# Designing a minibinder against a GIY-YIG domain-containing protein

The target is a GIY-YIG domain-containing protein from the Bacteroidota/Chlorobiota group.

Target sequence: MKKFYVYILTNINKTVLYTGFTDDIVRRIQEHKDKKYEGFTNFYNVNRLVYFETHITVEYAMKRENQLKKWNRSWKNNLINKLNPDWKDLSENFNKKLTDLEFLELLFKNLNNPNRDSRLHGNEPEI

Starting binder: MEISEMSDSQLVDFYGEAMGKYARGEDEKKAARDMNEVERVVRKRRKEEREREAKRNFASGKLLQ

Predicted structure:
């Protein structure tokens, strides 16, 4: 089964954002961290994963990537802040042998929902 | 299809879609509930996997390290 990811990377100082898409987020981020790509992201060490979203087709992922590339910084910041207000590197502890369940567990540890009530800490949502 | 019936790969896809909806403010309450349910299902499956692995290692004489 094929998944498509649209993602946002930043540098350590959070001054630069890069938008991309991939069908293998774990491999792609590792390649960025290993500096396997020449150009902008390698030169400025833009390799910290701060946001991603999943799409079922390449067409939707490409359309979304193009949209995000055109967004101003404030809109991208708002998107990131919704689930990752501390701008944690979501790819910390990625490796190529992660199972799907292990991948999801890493996400649960790193993502925060600032409007979340007690339902993310235990029980069913109220109302 | 109930979230509890999804394959592990389907859970990744579904969670990623729910994350996107939550971040965009699309049906935010439902998106948050869906994310919570995926988390519950995943934690249960991971617990069961760890239990099966421990049992298999014990039966094979492997040391737990």
């Amino acid at each position: 089964m094929k998944k498509f990811y649209v993602y946002i990377l930043t540098n350590i100082n959070k001054t630069v954002l890069y938008t991309g898409f991939t069908d293998d987020i774990v491999r792609r981020i590792q390649e960025h961290k290993d500096k396997k790509y020449e150009g902008f992201t390698n030169f400025y060490n833009v390799n910290r994963l701060v946001y991603f979203e999943t799409h079922i087709t390449v067409e939707y992922a490409m359309k979304r990537e193009n949209q995000l590339k055109k967004w101003n910084r404030s809109w991208k910041n708002n998107l990131i802040n919704k689930l990752n207000p501390d701008w944690k590197d979501l790819s910390e502890n990625f490796n190529k042998k992660l199972t799907d369940l292990e991948f999801l567990e890493l996400l649960f540890k790193n993502l925060n929902n600032p409007n979340r009530d007690s339902r993310l800490h235990g029980n069913e949502p109220e109302i | 299809m109930e979230i509890s019936e999804m394959s592990d790969s389907q859970l990744v896809d579904f969670y990623g879609e729910a994350m996107g909806k939550y971040a965009r403010g699309e049906d935010e309450k439902k998106a948050a509930r869906d994310m919570n349910e995926v988390e519950r299902v995943v934690r249960k499956r991971r617990k069961e996997e760890r239990e099966r692995e421990a049992k298999r290692n014990f039966a094979s004489g492997k040391l737990l390290q």

All structures here are modeled, so every effect on binding is a prediction rather than a measurement.

## The target's Leu101 helix and Tyr51 pocket

The first design makes L11K and R46L in the binder, and predicted binding is unchanged. Position 11, in helix 1, only grazes the target either way. In helix 2, Leu46 still lies against target Leu101 and Glu105 but loses arginine's salt bridge to Glu105, suggesting that bridge is dispensable. The starting binder remains the baseline.

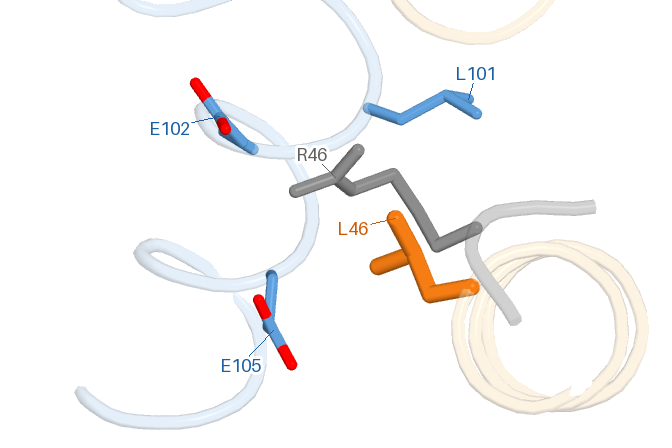
R46L beside target Leu101, Glu102 and Glu105, with the old side chain gray, the new one orange and target residues blue. The close-ups each come from a single predicted structure, whose polar contacts are dashed; only those that persist from model to model count as bonds in the text.

E17L with A23M, both in helix 1, is predicted to be tolerated, without a gain. Leu17 rests on target Thr54 and Ile56, which glutamate only brushed. Met23 reaches beyond target Tyr51 to Leu79, Lys82 and Leu83, while binder Met19 loses target Leu111, possibly offsetting the added contact. Neither edit is kept.

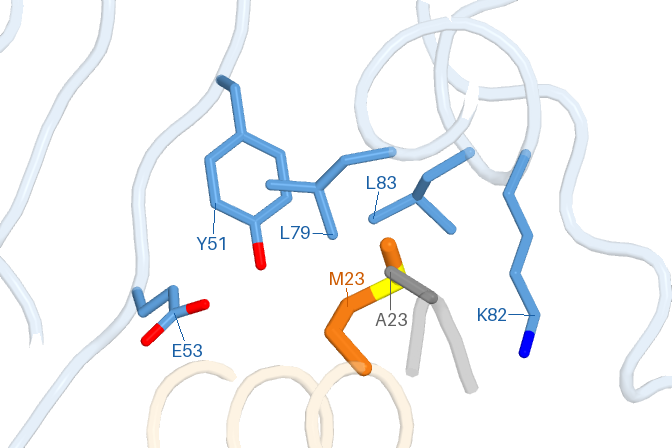
A23M among target Tyr51, Leu79, Lys82 and Leu83.

V42T with L64P is predicted to bind better and becomes the baseline. Thr42, in helix 2, is about valine's size and touches the same target residues, Leu101, Leu104 and Phe108. Position 64, in the binder's tail, makes no lasting contact before or after. Binder Glu17 now meets target Thr54, and binder Val38 meets target Leu104, so the helices may sit more snugly, though neither edit can take sole credit.

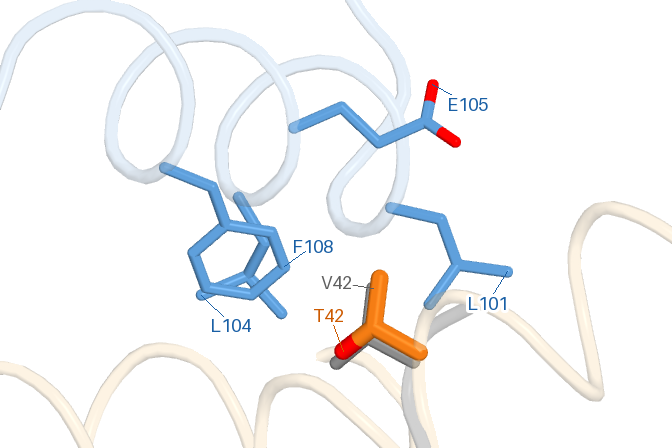
V42T against target Leu101, Leu104 and Phe108.

Combining V12F and A23K brings a large predicted loss. The model cannot place this binder reliably. In the baseline, Val12 in helix 1 nestles against target Asp100, Phe103 and Leu104, and Ala23 against Tyr51 and Leu79. A ring may crowd the first site, or a charge may suit the second poorly.

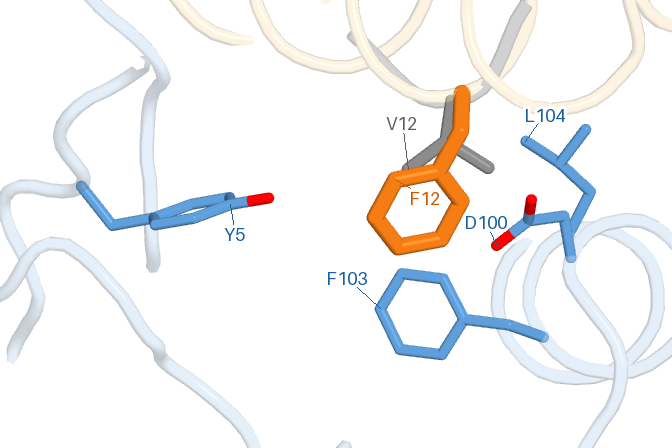
V12F, overlaid on the earlier pose, near target Asp100, Phe103 and Leu104.

With V12I and R46H, predicted binding is sharply reduced. No dependable complex emerges. Even isoleucine's extra carbon may be too much beside target Phe103 and Leu104. Alternatively, histidine may fit poorly where Arg46 meets target Leu101 and Glu105, although the lost salt bridge alone is an unlikely cause, given the earlier leucine.

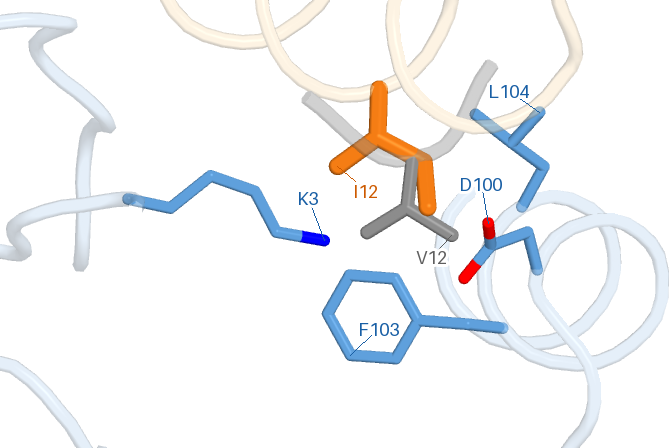
V12I beside target Lys3, Asp100, Phe103 and Leu104.

S9D plus T42R is predicted to bind much worse. The binder's placement becomes uncertain. Ser9, early in helix 1, has a backbone hydrogen bond to target Asp100, which aspartate could repel. Arginine at 42 would push a long, charged side chain into the target's hydrophobic Leu101, Leu104 and Phe108 patch.

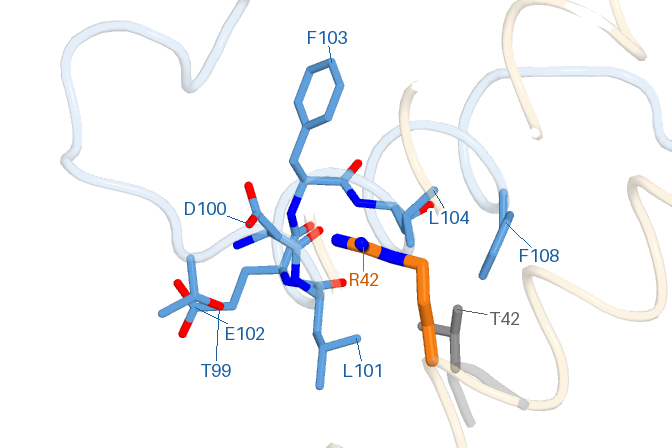
T42R, overlaid on the earlier pose, near target Leu101, Leu104 and Phe108.

S9H with L11F gives a predicted loss. His9 keeps the backbone bond to target Asp100 and adds a side-chain one, and Phe11 leans on target Leu104 more than leucine did. However, binder Glu17 and Val38 lose their contacts with target Thr54 and Leu104, so the local gains may cost fit elsewhere.

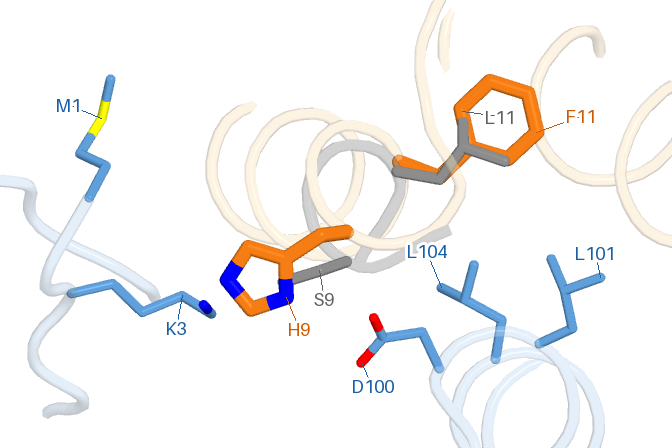
S9H and L11F near target Lys3, Asp100, Leu101 and Leu104.

## The target's Phe108 region and Thr54 strand

E39L with R46H is predicted to be severely damaging. The model finds no convincing arrangement. Glu39, in helix 2, touches target Phe108, hydrogen-bonds to Asn113 and pairs with Arg116, and leucine can make neither polar interaction. R46H has now appeared in two large losses, making it suspect, though it is never tested alone.

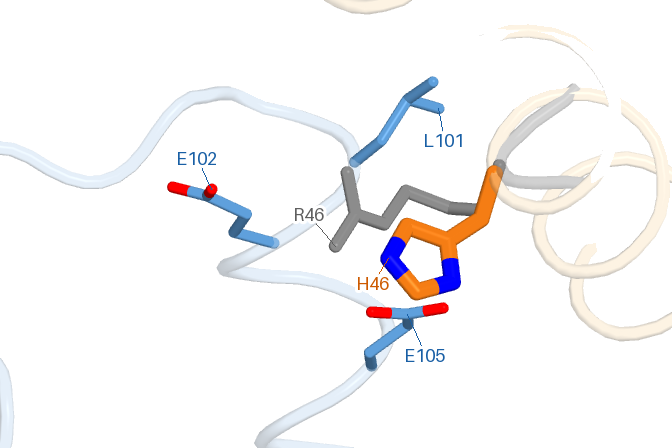
R46H, overlaid on the earlier pose, beside target Leu101, Glu102 and Glu105.

E17H and E39K together yield a predicted gain, and both enter the baseline. His17 hydrogen-bonds to the backbone of target Thr54, where glutamate merely made contact. Lys39 stays against target Phe108 but gives up the bonds to Asn113 and Arg116. Those bonds therefore look nonessential, and the new one at the target's strand is a plausible source of the gain.

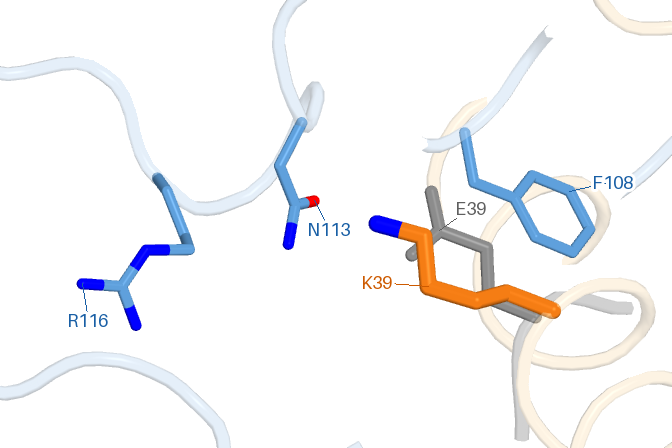
E39K near target Phe108, Asn113 and Arg116.

The design with L11Y and G16Y is predicted to bind far worse. Its docking is too uncertain to read contacts from. Leu11 only skims target Leu101 and Leu104, but Gly16, midway along helix 1, comes close enough to target Thr54 for a backbone-to-backbone hydrogen bond. A tyrosine probably prevents that approach.

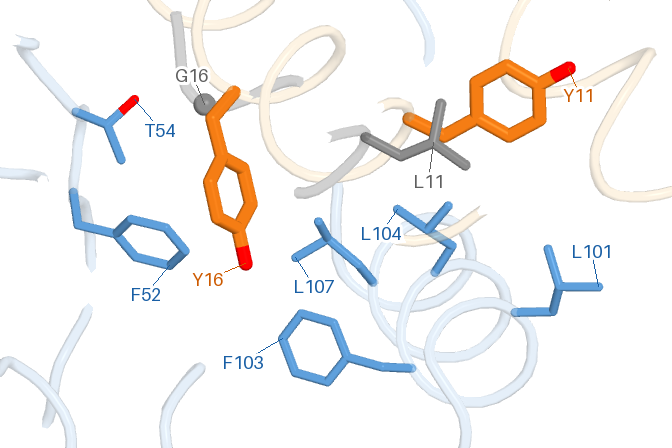
G16Y and L11Y near target Phe52, Thr54, Leu104 and Leu107.

N36L and R45Y, both in helix 2, reduce predicted binding. Leu36 settles on target Asn113 and Pro114, which asparagine hardly reached, and Tyr45 touches target Leu101 as arginine did. Binder Tyr22 also gains a backbone hydrogen bond to target Lys82. These contacts do not explain the loss, and the baseline stands.

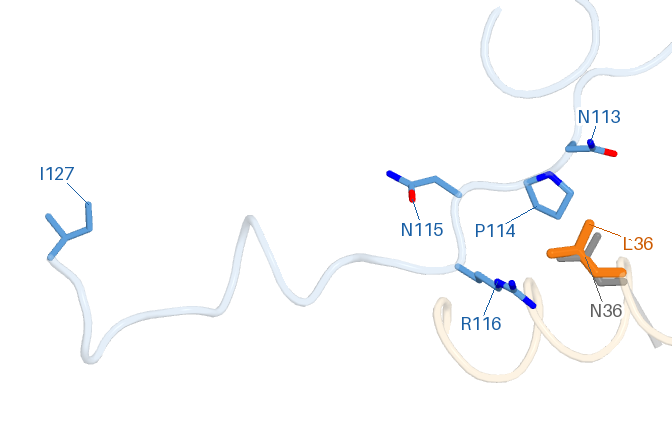
N36L beside target Asn113, Pro114 and Asn115.

## The target's N-terminus and the surface facing helix 1

D13V with R24M, both in helix 1, is predicted to be advantageous and becomes the baseline. Val13 trades aspartate's salt bridge with target Lys3 for nonpolar contact with Met1 and Lys3, plus a backbone hydrogen bond to Thr54. Binder Ser9, Gln10 and Val12 also gain contacts with the target's N-terminus.

Arg24 paired with target Glu53 but sat near the like-charged target Arg64. Neutral Met24 lies against target Arg64, Trp71 and Leu79. Less repulsion and closer packing may outweigh the lost salt bridges, though the two edits cannot be separated.

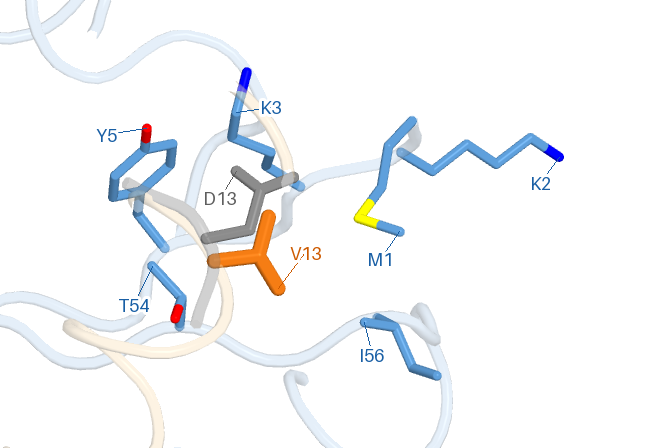
D13V near target Met1, Lys3 and Thr54.

A23S with R43H leaves predicted binding essentially unchanged. Ser23 is small enough to keep alanine's contacts with target Tyr51 and Leu79, and adds Lys82. His43, in helix 2, rests on target Phe108, which arginine only grazed. Neither edit is carried forward.

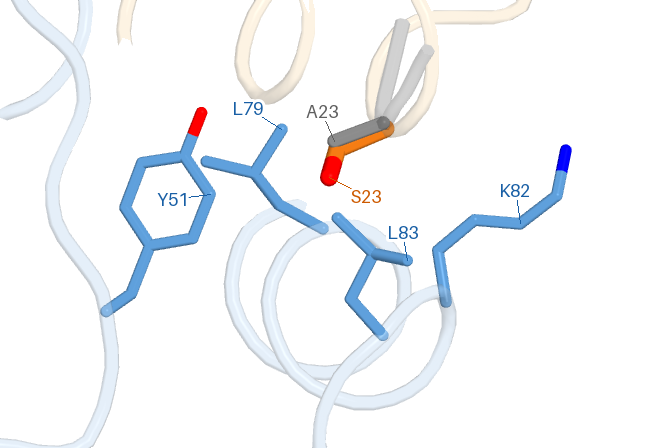
A23S among target Tyr51, Leu79, Lys82 and Leu83.

A large predicted loss follows from A23L with E49M. The binding geometry is left unresolved. Glu49, in helix 2, scarcely meets target Leu101, so suspicion falls on position 23, facing target Tyr51 and Leu79. Size alone is an unlikely explanation, since methionine was tolerated on an earlier baseline. Branched leucine may adapt less easily, or the pocket may be tighter with binder Met24 alongside.

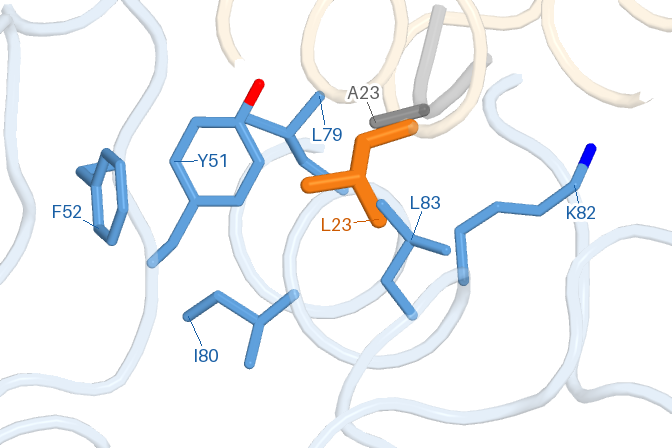
A23L, overlaid on the earlier pose, near target Tyr51, Leu79 and Leu83.

G16L with R46F is predicted to bind much worse. The binder shifts on the target: Leu16 loses glycine's bond to Thr54 and instead meets Glu53, Arg64 and Leu107, with a backbone hydrogen bond to Arg64. Phe46 contacts target Leu101, Glu102 and Glu105 without a salt bridge. Despite some new contacts elsewhere, binder Ser9, Gln10 and Val12 lose their hold on the target's N-terminus. Bulk at 16 probably pries helix 1 out of place.

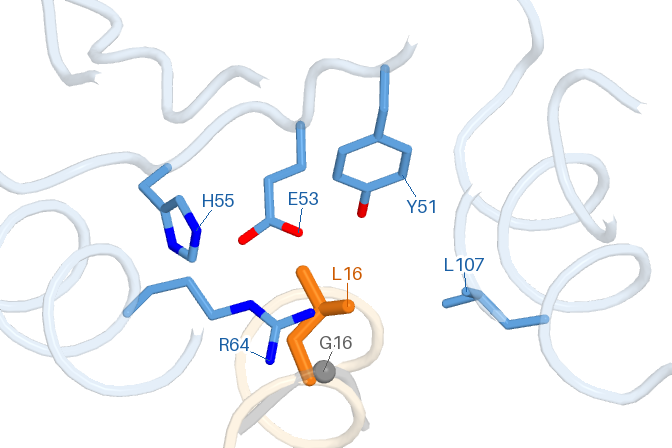
G16L near target Glu53, Arg64 and Leu107, with the old binder overlaid on the new pose.

For S9E with Q10Y, predicted binding is about the same. Glu9 loses serine's hydrogen bonds to target Lys3 and Asp100, while Tyr10 touches target Met1 as glutamine did. This end of helix 1 seems fairly forgiving, which also makes T42R the likelier cause of its earlier loss with S9D. The baseline stays.

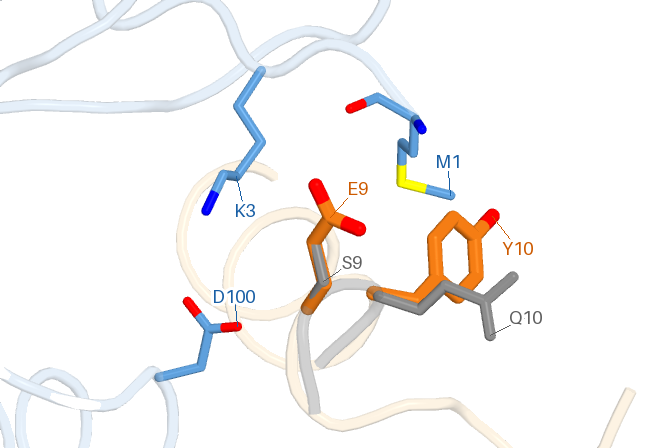
S9E and Q10Y near target Met1, Lys3 and Asp100.

## What this target wants from a binder

The best design carries D13V, E17H, R24M, E39K, V42T and L64P. It is predicted to bind far better than the start, with a confidently modeled interface.

Final binder: MEISEMSDSQLVVFYGHAMGKYAMGEDEKKAARDMNEVKRVTRKRRKEEREREAKRNFASGKLPQ

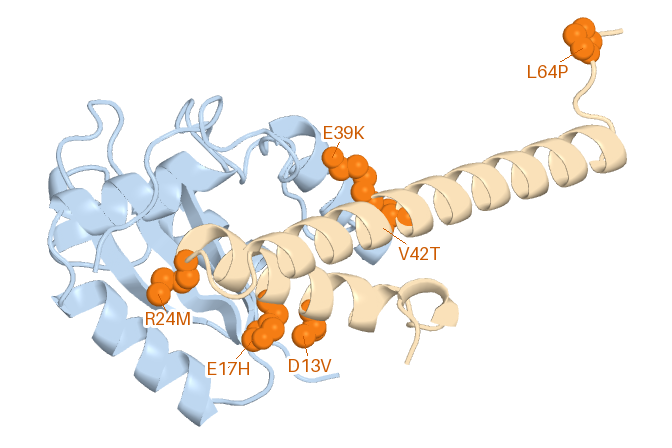
The final complex, with the target pale blue, the binder pale orange and side chains that differ from the start as orange spheres.

The predictions favor a largely hydrophobic face on helix 1. Binder Val12 and Tyr15 cover the target's Phe103, Leu104, Leu107 and Phe108, while binder Met19 and Tyr22 cover the region around target Leu83. In helix 2, binder Val38, Thr42 and Lys39 meet the target's Leu101, Leu104 and Phe108 patch, and binder Glu28 pairs with target Lys82. Of these, Tyr15, Met19, Tyr22, Glu28 and Val38 are never edited, so their importance is inferred from contacts alone.

Where the fit is close, the predictions favor compact residues in the binder: glycine at 16, valine at 12, threonine or valine at 42, and alanine or serine at 23, where flexible methionine is also tolerated. Around that core they favor a hydrogen-bonding side chain at 17 for the backbone of target Thr54, a small nonpolar one at 13, and a neutral, flexible one at 24 beside target Arg64.

The edits to avoid, on these predictions, are bulk at binder positions 12, 16 and 42, lysine or leucine at 23, and rings at 11 or 46, though each is seen only alongside another edit. Throughout, preserving the close seating of both helices appears to matter more than keeping salt bridges or adding peripheral contacts.